# Reading a nanobody interface on a bacterial cupin

The starting design was a 120-residue nanobody (VHH) set against a bacterial cupin type-2 domain-containing protein, possibly just one domain of it.

Target sequence: MVIDWSKLPAVPGMRPGSVRRGICADQISAVQIEVAADAEFDGKTHWHEHEQILVVVSGFCKIVIDGQTMTARQGDLVFFPSKSRHAVIGTGPEGCVYYELFAPARPDQLPGWVGSSPLRFD

Starting nanobody: QVQLVESGGALVQPGGSLRLSCAASGRIEKIYDVRWYRQAPGKEREWVAYIDFDDPETLYEDSVKGRFTISRDDARNTVYLQMNSLKPEDTAVYYCAALIEVEGPFRKYWGQGTQVTVSS

Modelled complex:
């Protein structure tokens, strides 16, 4: 099937100025994150057991992984190893849009989740 | 106790030039980027120019491309906005903002603004 993000429920993302839409399958999940140009970032890293891929669709974002900062630009793919300490810490001046893929799946990112978050903090 | 201070705003005639400065002071661990914004009366604030500190990248809003140039002086912790061929539409309060790390979380810091008036 082809996913049409515009037909999925929008929920607030992790930070003010972001919007998340998501799908969840048995073993993998994916979200689209739209980040407004004026979104705020607190710089706090988190970790989880899931492996994660971030793909920049438009704009660019600044990312920290295990203390190393980098810029990811349109078309770039960023891999987050299991248990890496990471965060998106900024965007370009026009914001950004990116996808995130997780294995195993993260149903907690969908509307209606009432369980605990798998995000861990040091 | 990081502080950003803009300066250089003035009244100029159309076609004139100004250079704005954004000076950073205090205990700064790392600057990731600096941006200039402007806000005209009755309008929403808009970004104008961007400079990345990790990559050699500058970006400009379409209406200022070719007229404005952003640059940095690391010895003085200062970013400049050179504004040439100024138009009445460039009249605004200009703000700098920076993504800065100071012994912990990264934060966006803002200056107080400097007034640029282009009048004919």
């Amino acid at each position: 099937m082809v996913i049409d993000w515009s037909k999925l429920p929008a929920v607030p993302g992790m930070r003010p100025g972001s919007v998340r839409r998501g799908i969840c399958a048995d073993q993998i999940s994916a979200v689209q994150i739209e980040v407004a140009a004026d979104a705020e970032f607190d710089g706090k890293t988190h970790w989880h057991e899931h492996e994660q891929i971030l793909v920049v669709v438009s704009g660019f974002c600044k990312i920290v992984i295990d203390g190393q900062t980098m810029t990811a630009r349109q078309g770039d793919l960023v891999f987050f190893p299991s248990k890496s300490r990471h965060a998106v810490i900024g965007t370009g001046p026009e914001g950004c849009v990116y996808y995130e893929l997780f294995a195993p799946a993260r149903p907690d990112q969908l509307p209606g989740w009432v369980g605990s978050s798998p995000l861990r903090f040091d | 106790q990081v502080q950003l201070v803009e300066s250089g705003g003035a009244l100029v005639q159309p076609g004139g030039s100004l250079r704005l400065s954004c000076a950073a002071s205090g205990r700064i661990e790392k600057i990731y980027d600096v941006r200039w914004y402007r806000q005209a009366p009755g309008k929403e604030r808009e970004w104008v120019a961007y400079i990345d500190f990790d990559d050699p990248e500058t970006l400009y809003e379409d209406s200022v491309k070719g007229r404005f140039t952003i640059s940095r002086d690391d010895a003085r912790n200062t970013v400049y906005l050179q504004m040439n061929s100024l138009k009445p539409e460039d009249t605004a309060v200009y703000y700098c903002a920076a993504l800065i790390e100071v012994e912990g979380p990264f934060r966006k810091y803002w200056g107080q603004g400097t007034q640029v008036t282009v009048s004919s």

All structures and outcomes here came from computer prediction, and none from experiment. Numbering runs sequentially along each chain, without an antibody scheme.

The binder sat across several target strands and neighbouring loops. Its acidic CDR2 formed salt bridges, from Asp52 and Asp54 to target Lys62 and from Asp55 and Glu57 to target Arg73. CDR1 also leaned on Lys62, while binder Tyr50 and Leu59 covered target Phe60 and Pro93. Framework Trp47 met target Pro93 and Glu94, and Phe106 in CDR3 reached target Gly43 and Ile89.

Each candidate was compared with the template, meaning the best design so far. All swaps were in the binder.

## 1. Y32L

Tyr32 in CDR1 rested against target Lys62 and Thr69. Swapping it for leucine brought a large predicted gain, and this candidate became the template. Leu32 kept both contacts and added a backbone hydrogen bond to Lys62, while binder Asp52 picked up target Thr71 and Arg73. The smaller side chain probably let the loops settle closer.

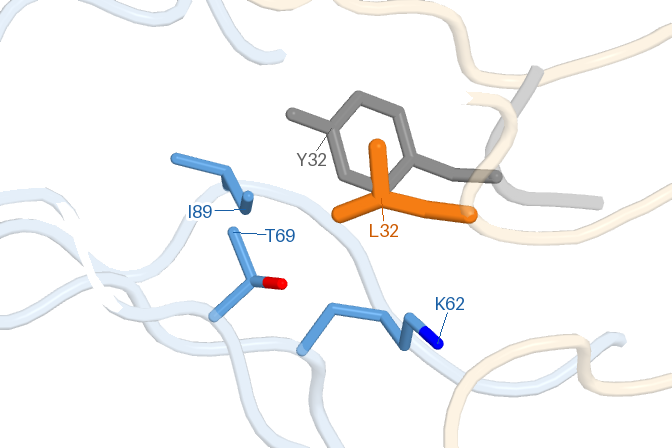
Y32L is shown with the old side chain gray, the new one orange, and target Lys62, Thr69 and Ile89 blue. The close-ups each come from a single predicted structure, whose polar contacts are dashed; the text goes by what most predictions agree on, which may be fewer bonds.

## 2. L32E

Glutamate replaced Leu32, which lay against target Lys62 and Thr69. The predicted loss was large. Glu32 formed a salt bridge with Lys62 and a hydrogen bond to Thr69, but binder Asp52 lost target Thr71 and binder Phe106 lost target Val64. Stripping water from a carboxylate may have cost more than the new bonds repaid.

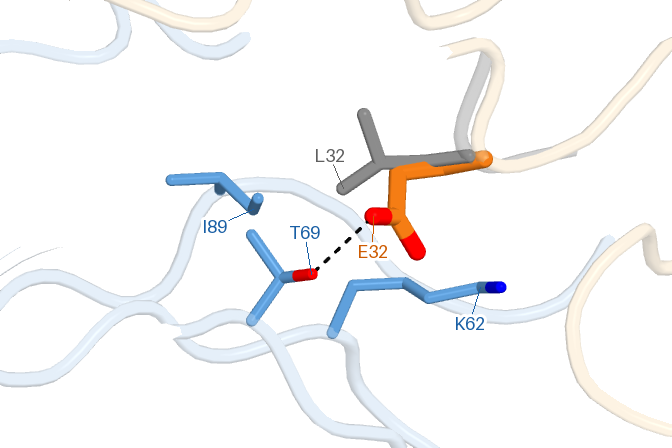
L32E appears beside target Lys62, Thr69 and Ile89.

## 3. D54E

Asp54 in CDR2, salt-bridged to target Lys62, was lengthened to glutamate. The prediction hardly moved, so the template stayed. Glu54 kept the bridge and hydrogen-bonded to target Thr69, but losses elsewhere, including the backbone bond from binder Leu32, perhaps cancelled any benefit.

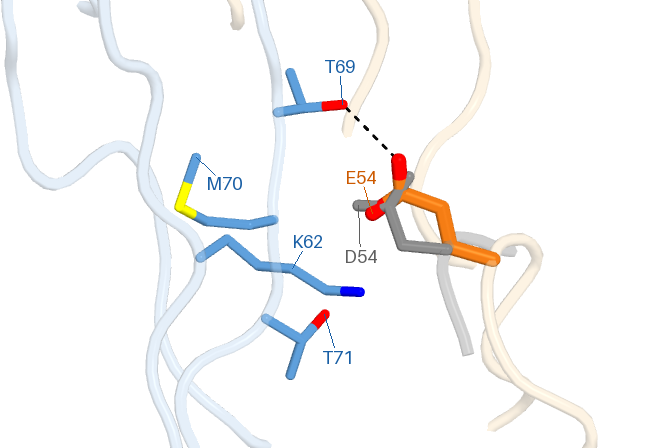
D54E is drawn with target Lys62, Thr69, Met70 and Thr71.

## 4. P56G/E103R

Neither Pro56 in CDR2 nor Glu103 in CDR3 touched the target consistently. Changing them to glycine and arginine gave a predicted gain, and both swaps were carried forward. The new residues made no lasting contact either, so contacts did not explain the result. Loop flexibility or overall charge might have mattered, but neither swap was tested alone.

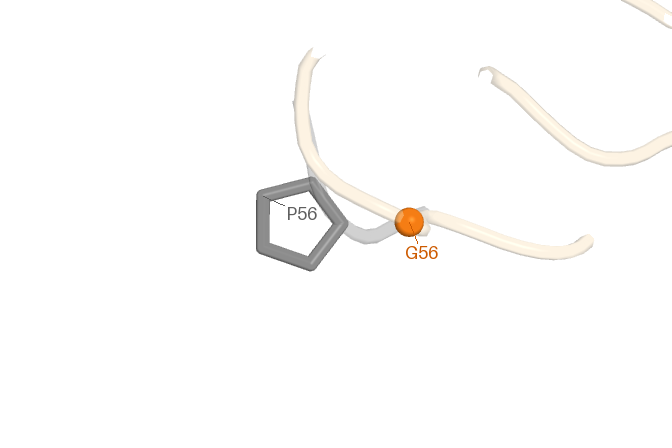
P56G is shown with no target residue near enough to draw.

## 5. L32W/F106N

Binder Leu32 held target Lys62 and Thr69, while binder Phe106 now covered target Val64, Thr69 and Ile89. Tryptophan and asparagine in their places produced a large predicted loss. Trp32 still packed but lacked the backbone bond, and Asn106 retained only Ile89. Crowding at 32, lost hydrophobic cover at 106, or both could have been responsible.

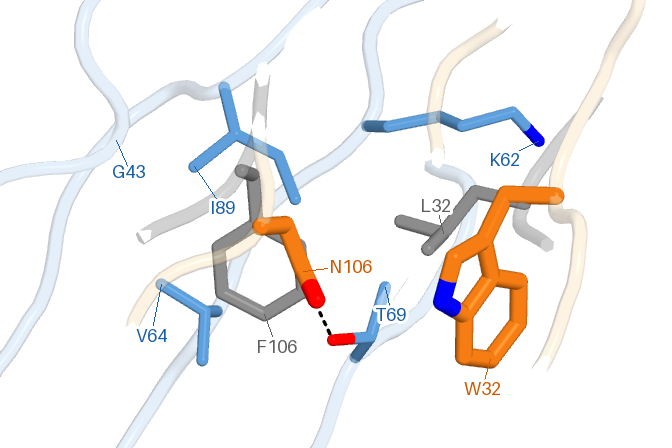
L32W and F106N appear among target Gly43, Lys62, Val64, Thr69 and Ile89.

## 6. D54T

In this template, binder Asp54 only grazed target Met70 and Thr71. A predicted loss followed its swap to threonine. Thr54 just brushed Thr71, and binder Phe106 slipped off target Val64. Removing an acid near target Lys62 may have hurt in this setting, though the contacts offered no clear cause.

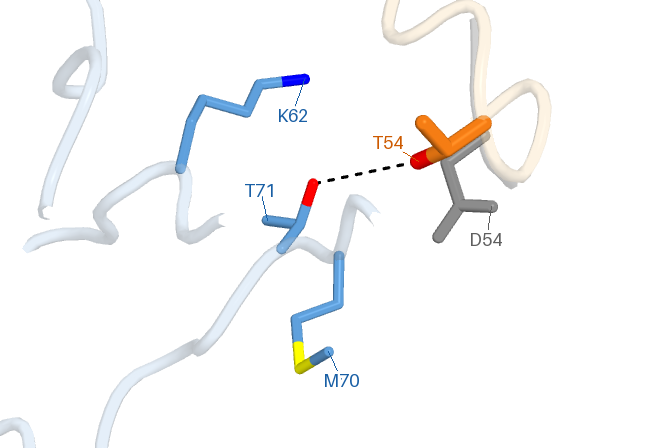
D54T is shown near target Lys62, Met70 and Thr71.

## 7. L99Q

Leu99 in CDR3 lay against target Lys62. With glutamine there, the candidate suffered a large predicted loss. Gln99 hydrogen-bonded to the backbone of target Ile89, but the Lys62 packing vanished, as did binder Phe106's contact with target Val64. Lysine has a long hydrocarbon stem, which leucine probably suited better than an amide did.

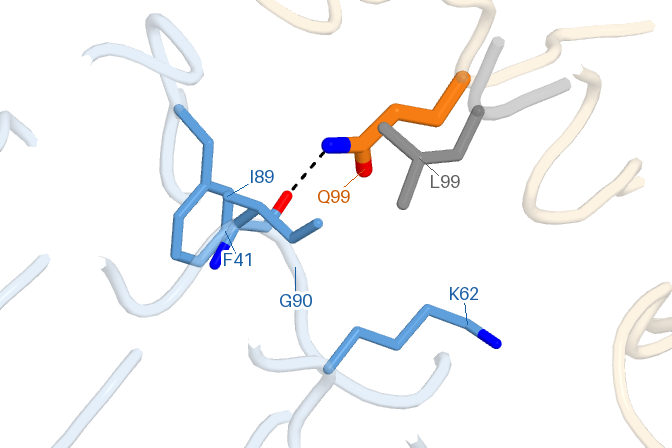
L99Q is drawn with target Phe41, Lys62, Ile89 and Gly90.

## 8. D52Q

Glutamine replaced Asp52, the CDR2 residue that bridged target Lys62 and Arg73 and hydrogen-bonded to target Thr71. The result was a steep predicted loss. Gln52 made hydrogen bonds to Lys62 and Thr71, but both salt bridges were gone. A site between two positive groups apparently called for a compact negative one.

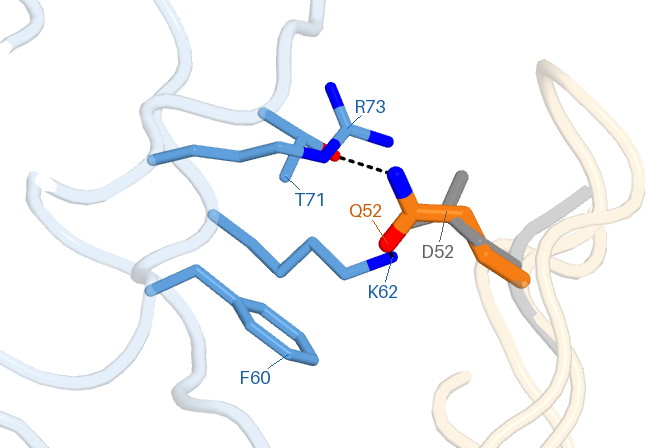
D52Q appears with target Phe60, Lys62, Thr71 and Arg73.

## 9. K30H/R35F

In CDR1, Lys30 hydrogen-bonded to target Thr69, and Arg35 to the backbone of target Thr91. Swapping them for histidine and phenylalanine left the prediction about level, and neither was kept. His30 had no stable partner, while Phe35 lay on target Gly92 and Pro93. New packing may have offset the lost hydrogen bonds.

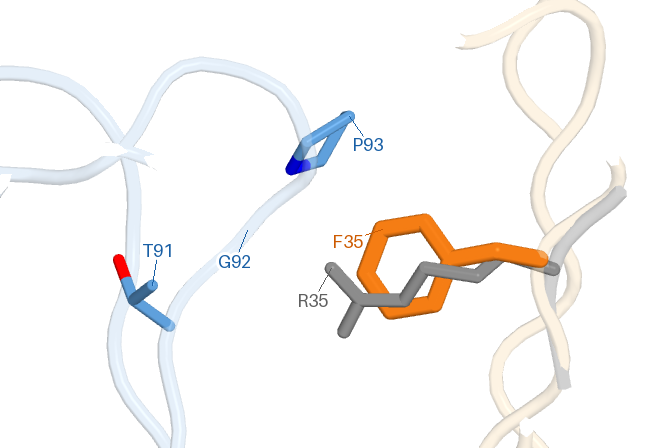
R35F is shown beside target Thr91, Gly92 and Pro93.

## 10. L32V/D54T

This candidate put valine at binder Leu32, which contacted target Lys62 and Thr69, and threonine at binder Asp54, which skimmed target Met70 and Thr71. It roughly tied with the template, which was retained. Val32 made only glancing contacts, but Thr54 packed against Thr69 and hydrogen-bonded to Thr71. Since D54T alone had been a loss, its effect seemed to depend on the residue at 32.

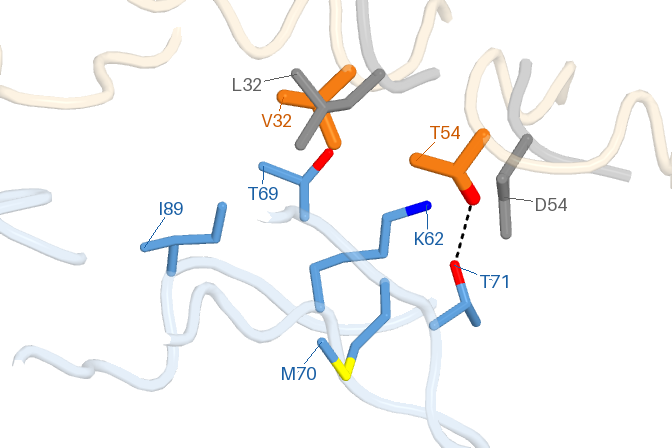
L32V and D54T are drawn with target Lys62, Thr69, Met70, Thr71 and Ile89.

## 11. D33W/G104H

Asp33 in CDR1 leaned on target Lys62, and Gly104 in CDR3 had no regular partner. Tryptophan and histidine brought neither predicted gain nor loss and were not adopted. Trp33 still met Lys62, and His104 stayed free. Binder Leu32 packed more extensively while binder Leu99 left Lys62, possibly an even trade.

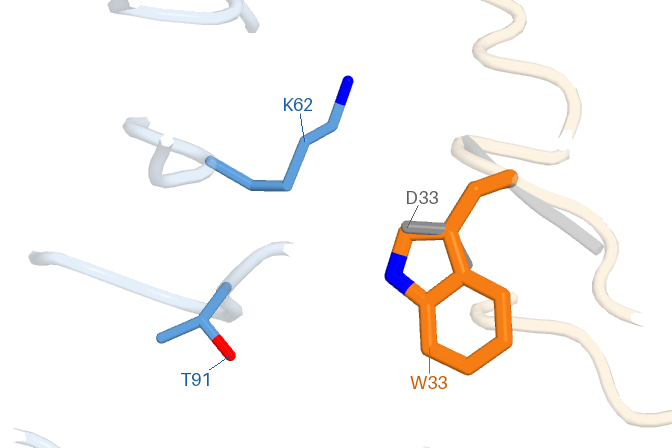
D33W appears next to target Lys62 and Thr91.

## 12. P105R

Pro105 in CDR3 lightly brushed target Asp42 and Gly43. Arginine there yielded a predicted gain and entered the template. Arg105 hydrogen-bonded to the Asp42 backbone and lay along target Lys44. This hold on the loop presumably outweighed repulsion between the two positive side chains.

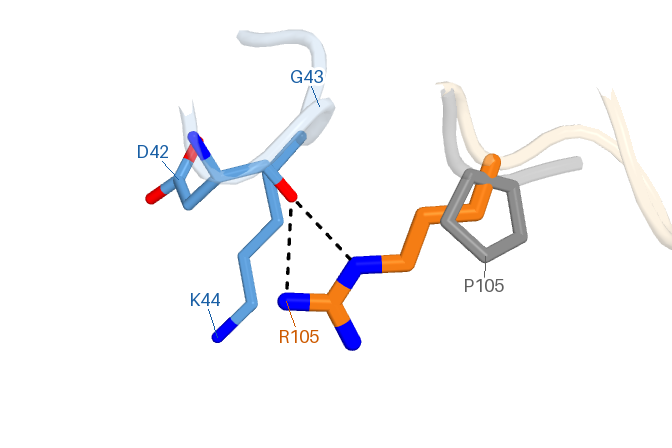
P105R is shown with target Asp42, Gly43 and Lys44.

## 13. E57D

Glu57 in CDR2, by now simply resting on target Arg73, was shortened to aspartate. No appreciable change was predicted, and Glu57 stayed. Asp57 added a salt bridge to Arg73, perhaps worth little because binder Asp52 and Asp55 already paired with that arginine.

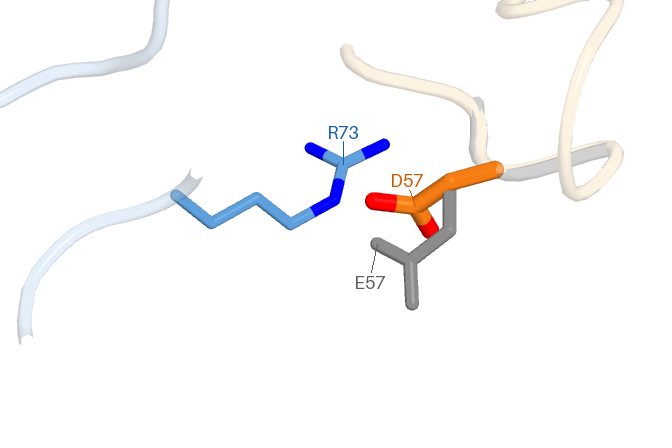
E57D is drawn beside target Arg73.

## 14. Y50F/L99M

Binder Tyr50 covered target Phe60 and Pro93, and binder Leu99 touched target Lys62 and Ile89. A large predicted loss came with phenylalanine and methionine. Phe50 kept both partners, whereas Met99 scarcely reached Ile89. That pattern and L99Q pointed toward position 99, although the missing tyrosine hydroxyl could also have contributed.

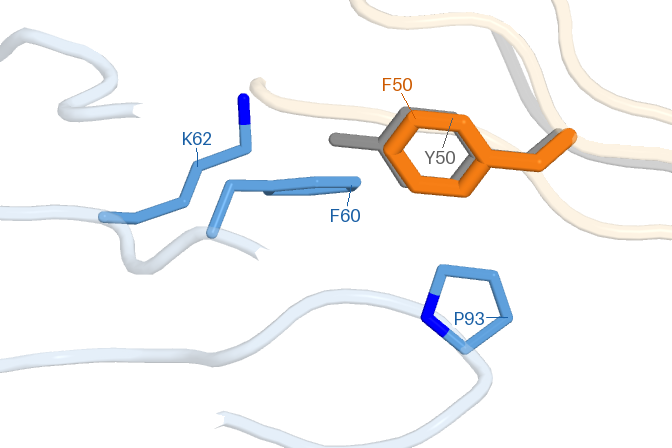
Y50F appears with target Phe60, Lys62 and Pro93.

## 15. E57S

Serine took the place of binder Glu57 against target Arg73. The prediction was essentially unchanged, and the template stood. Ser57 hydrogen-bonded to Arg73, suggesting that this position did not need a charge.

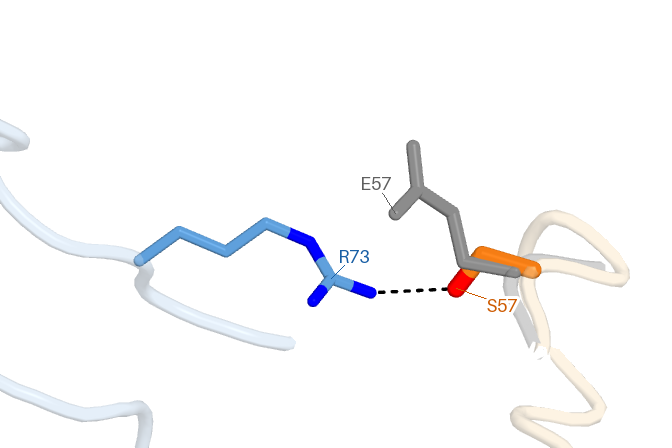
E57S is shown next to target Arg73.

## The best design and what the target favored

Candidate 12 was the best overall. It carried Y32L/P56G/E103R/P105R and showed a large predicted gain over the start, with a confidently modelled interface.

Final nanobody: QVQLVESGGALVQPGGSLRLSCAASGRIEKILDVRWYRQAPGKEREWVAYIDFDDGETLYEDSVKGRFTISRDDARNTVYLQMNSLKPEDTAVYYCAALIEVRGRFRKYWGQGTQVTVSS

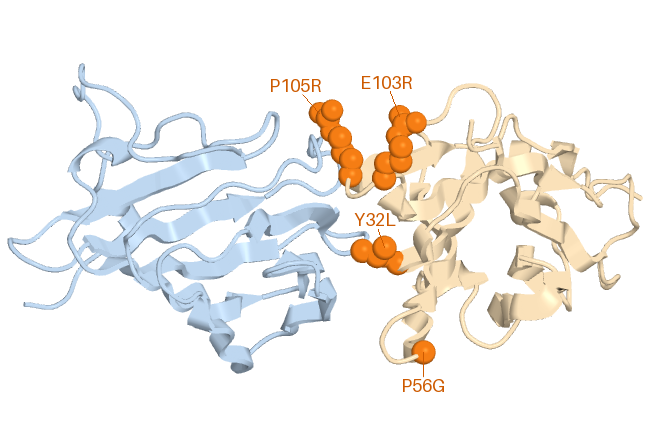
The whole final complex shows the target in pale blue, the binder in pale orange, and side chains differing from the start as orange spheres.

The predictions favored a binder that met target Lys62 and Arg73 with acids, most clearly Asp52, and set nonpolar side chains alongside. Leu32, Leu99 and Phe106 together covered target Lys62, Val64, Thr69 and Ile89, while the long Arg105 reached the target's Asp42 to Lys44 loop. Binder Trp47, Tyr50 and Leu59 covered the patch around target Phe60 and Pro93, though none was varied alone. Gly56 and Arg103 helped as a pair without steady contact, and position 57 accepted each polar residue tried.

The predictions argued against neutralizing binder position 52, placing glutamate or tyrosine at 32, putting glutamine at 99, or using threonine at 54 on its own. The pairs L32W/F106N and Y50F/L99M were also disfavored. At 32 and 99, leucine packing served better than the extra polar bonds that replaced it.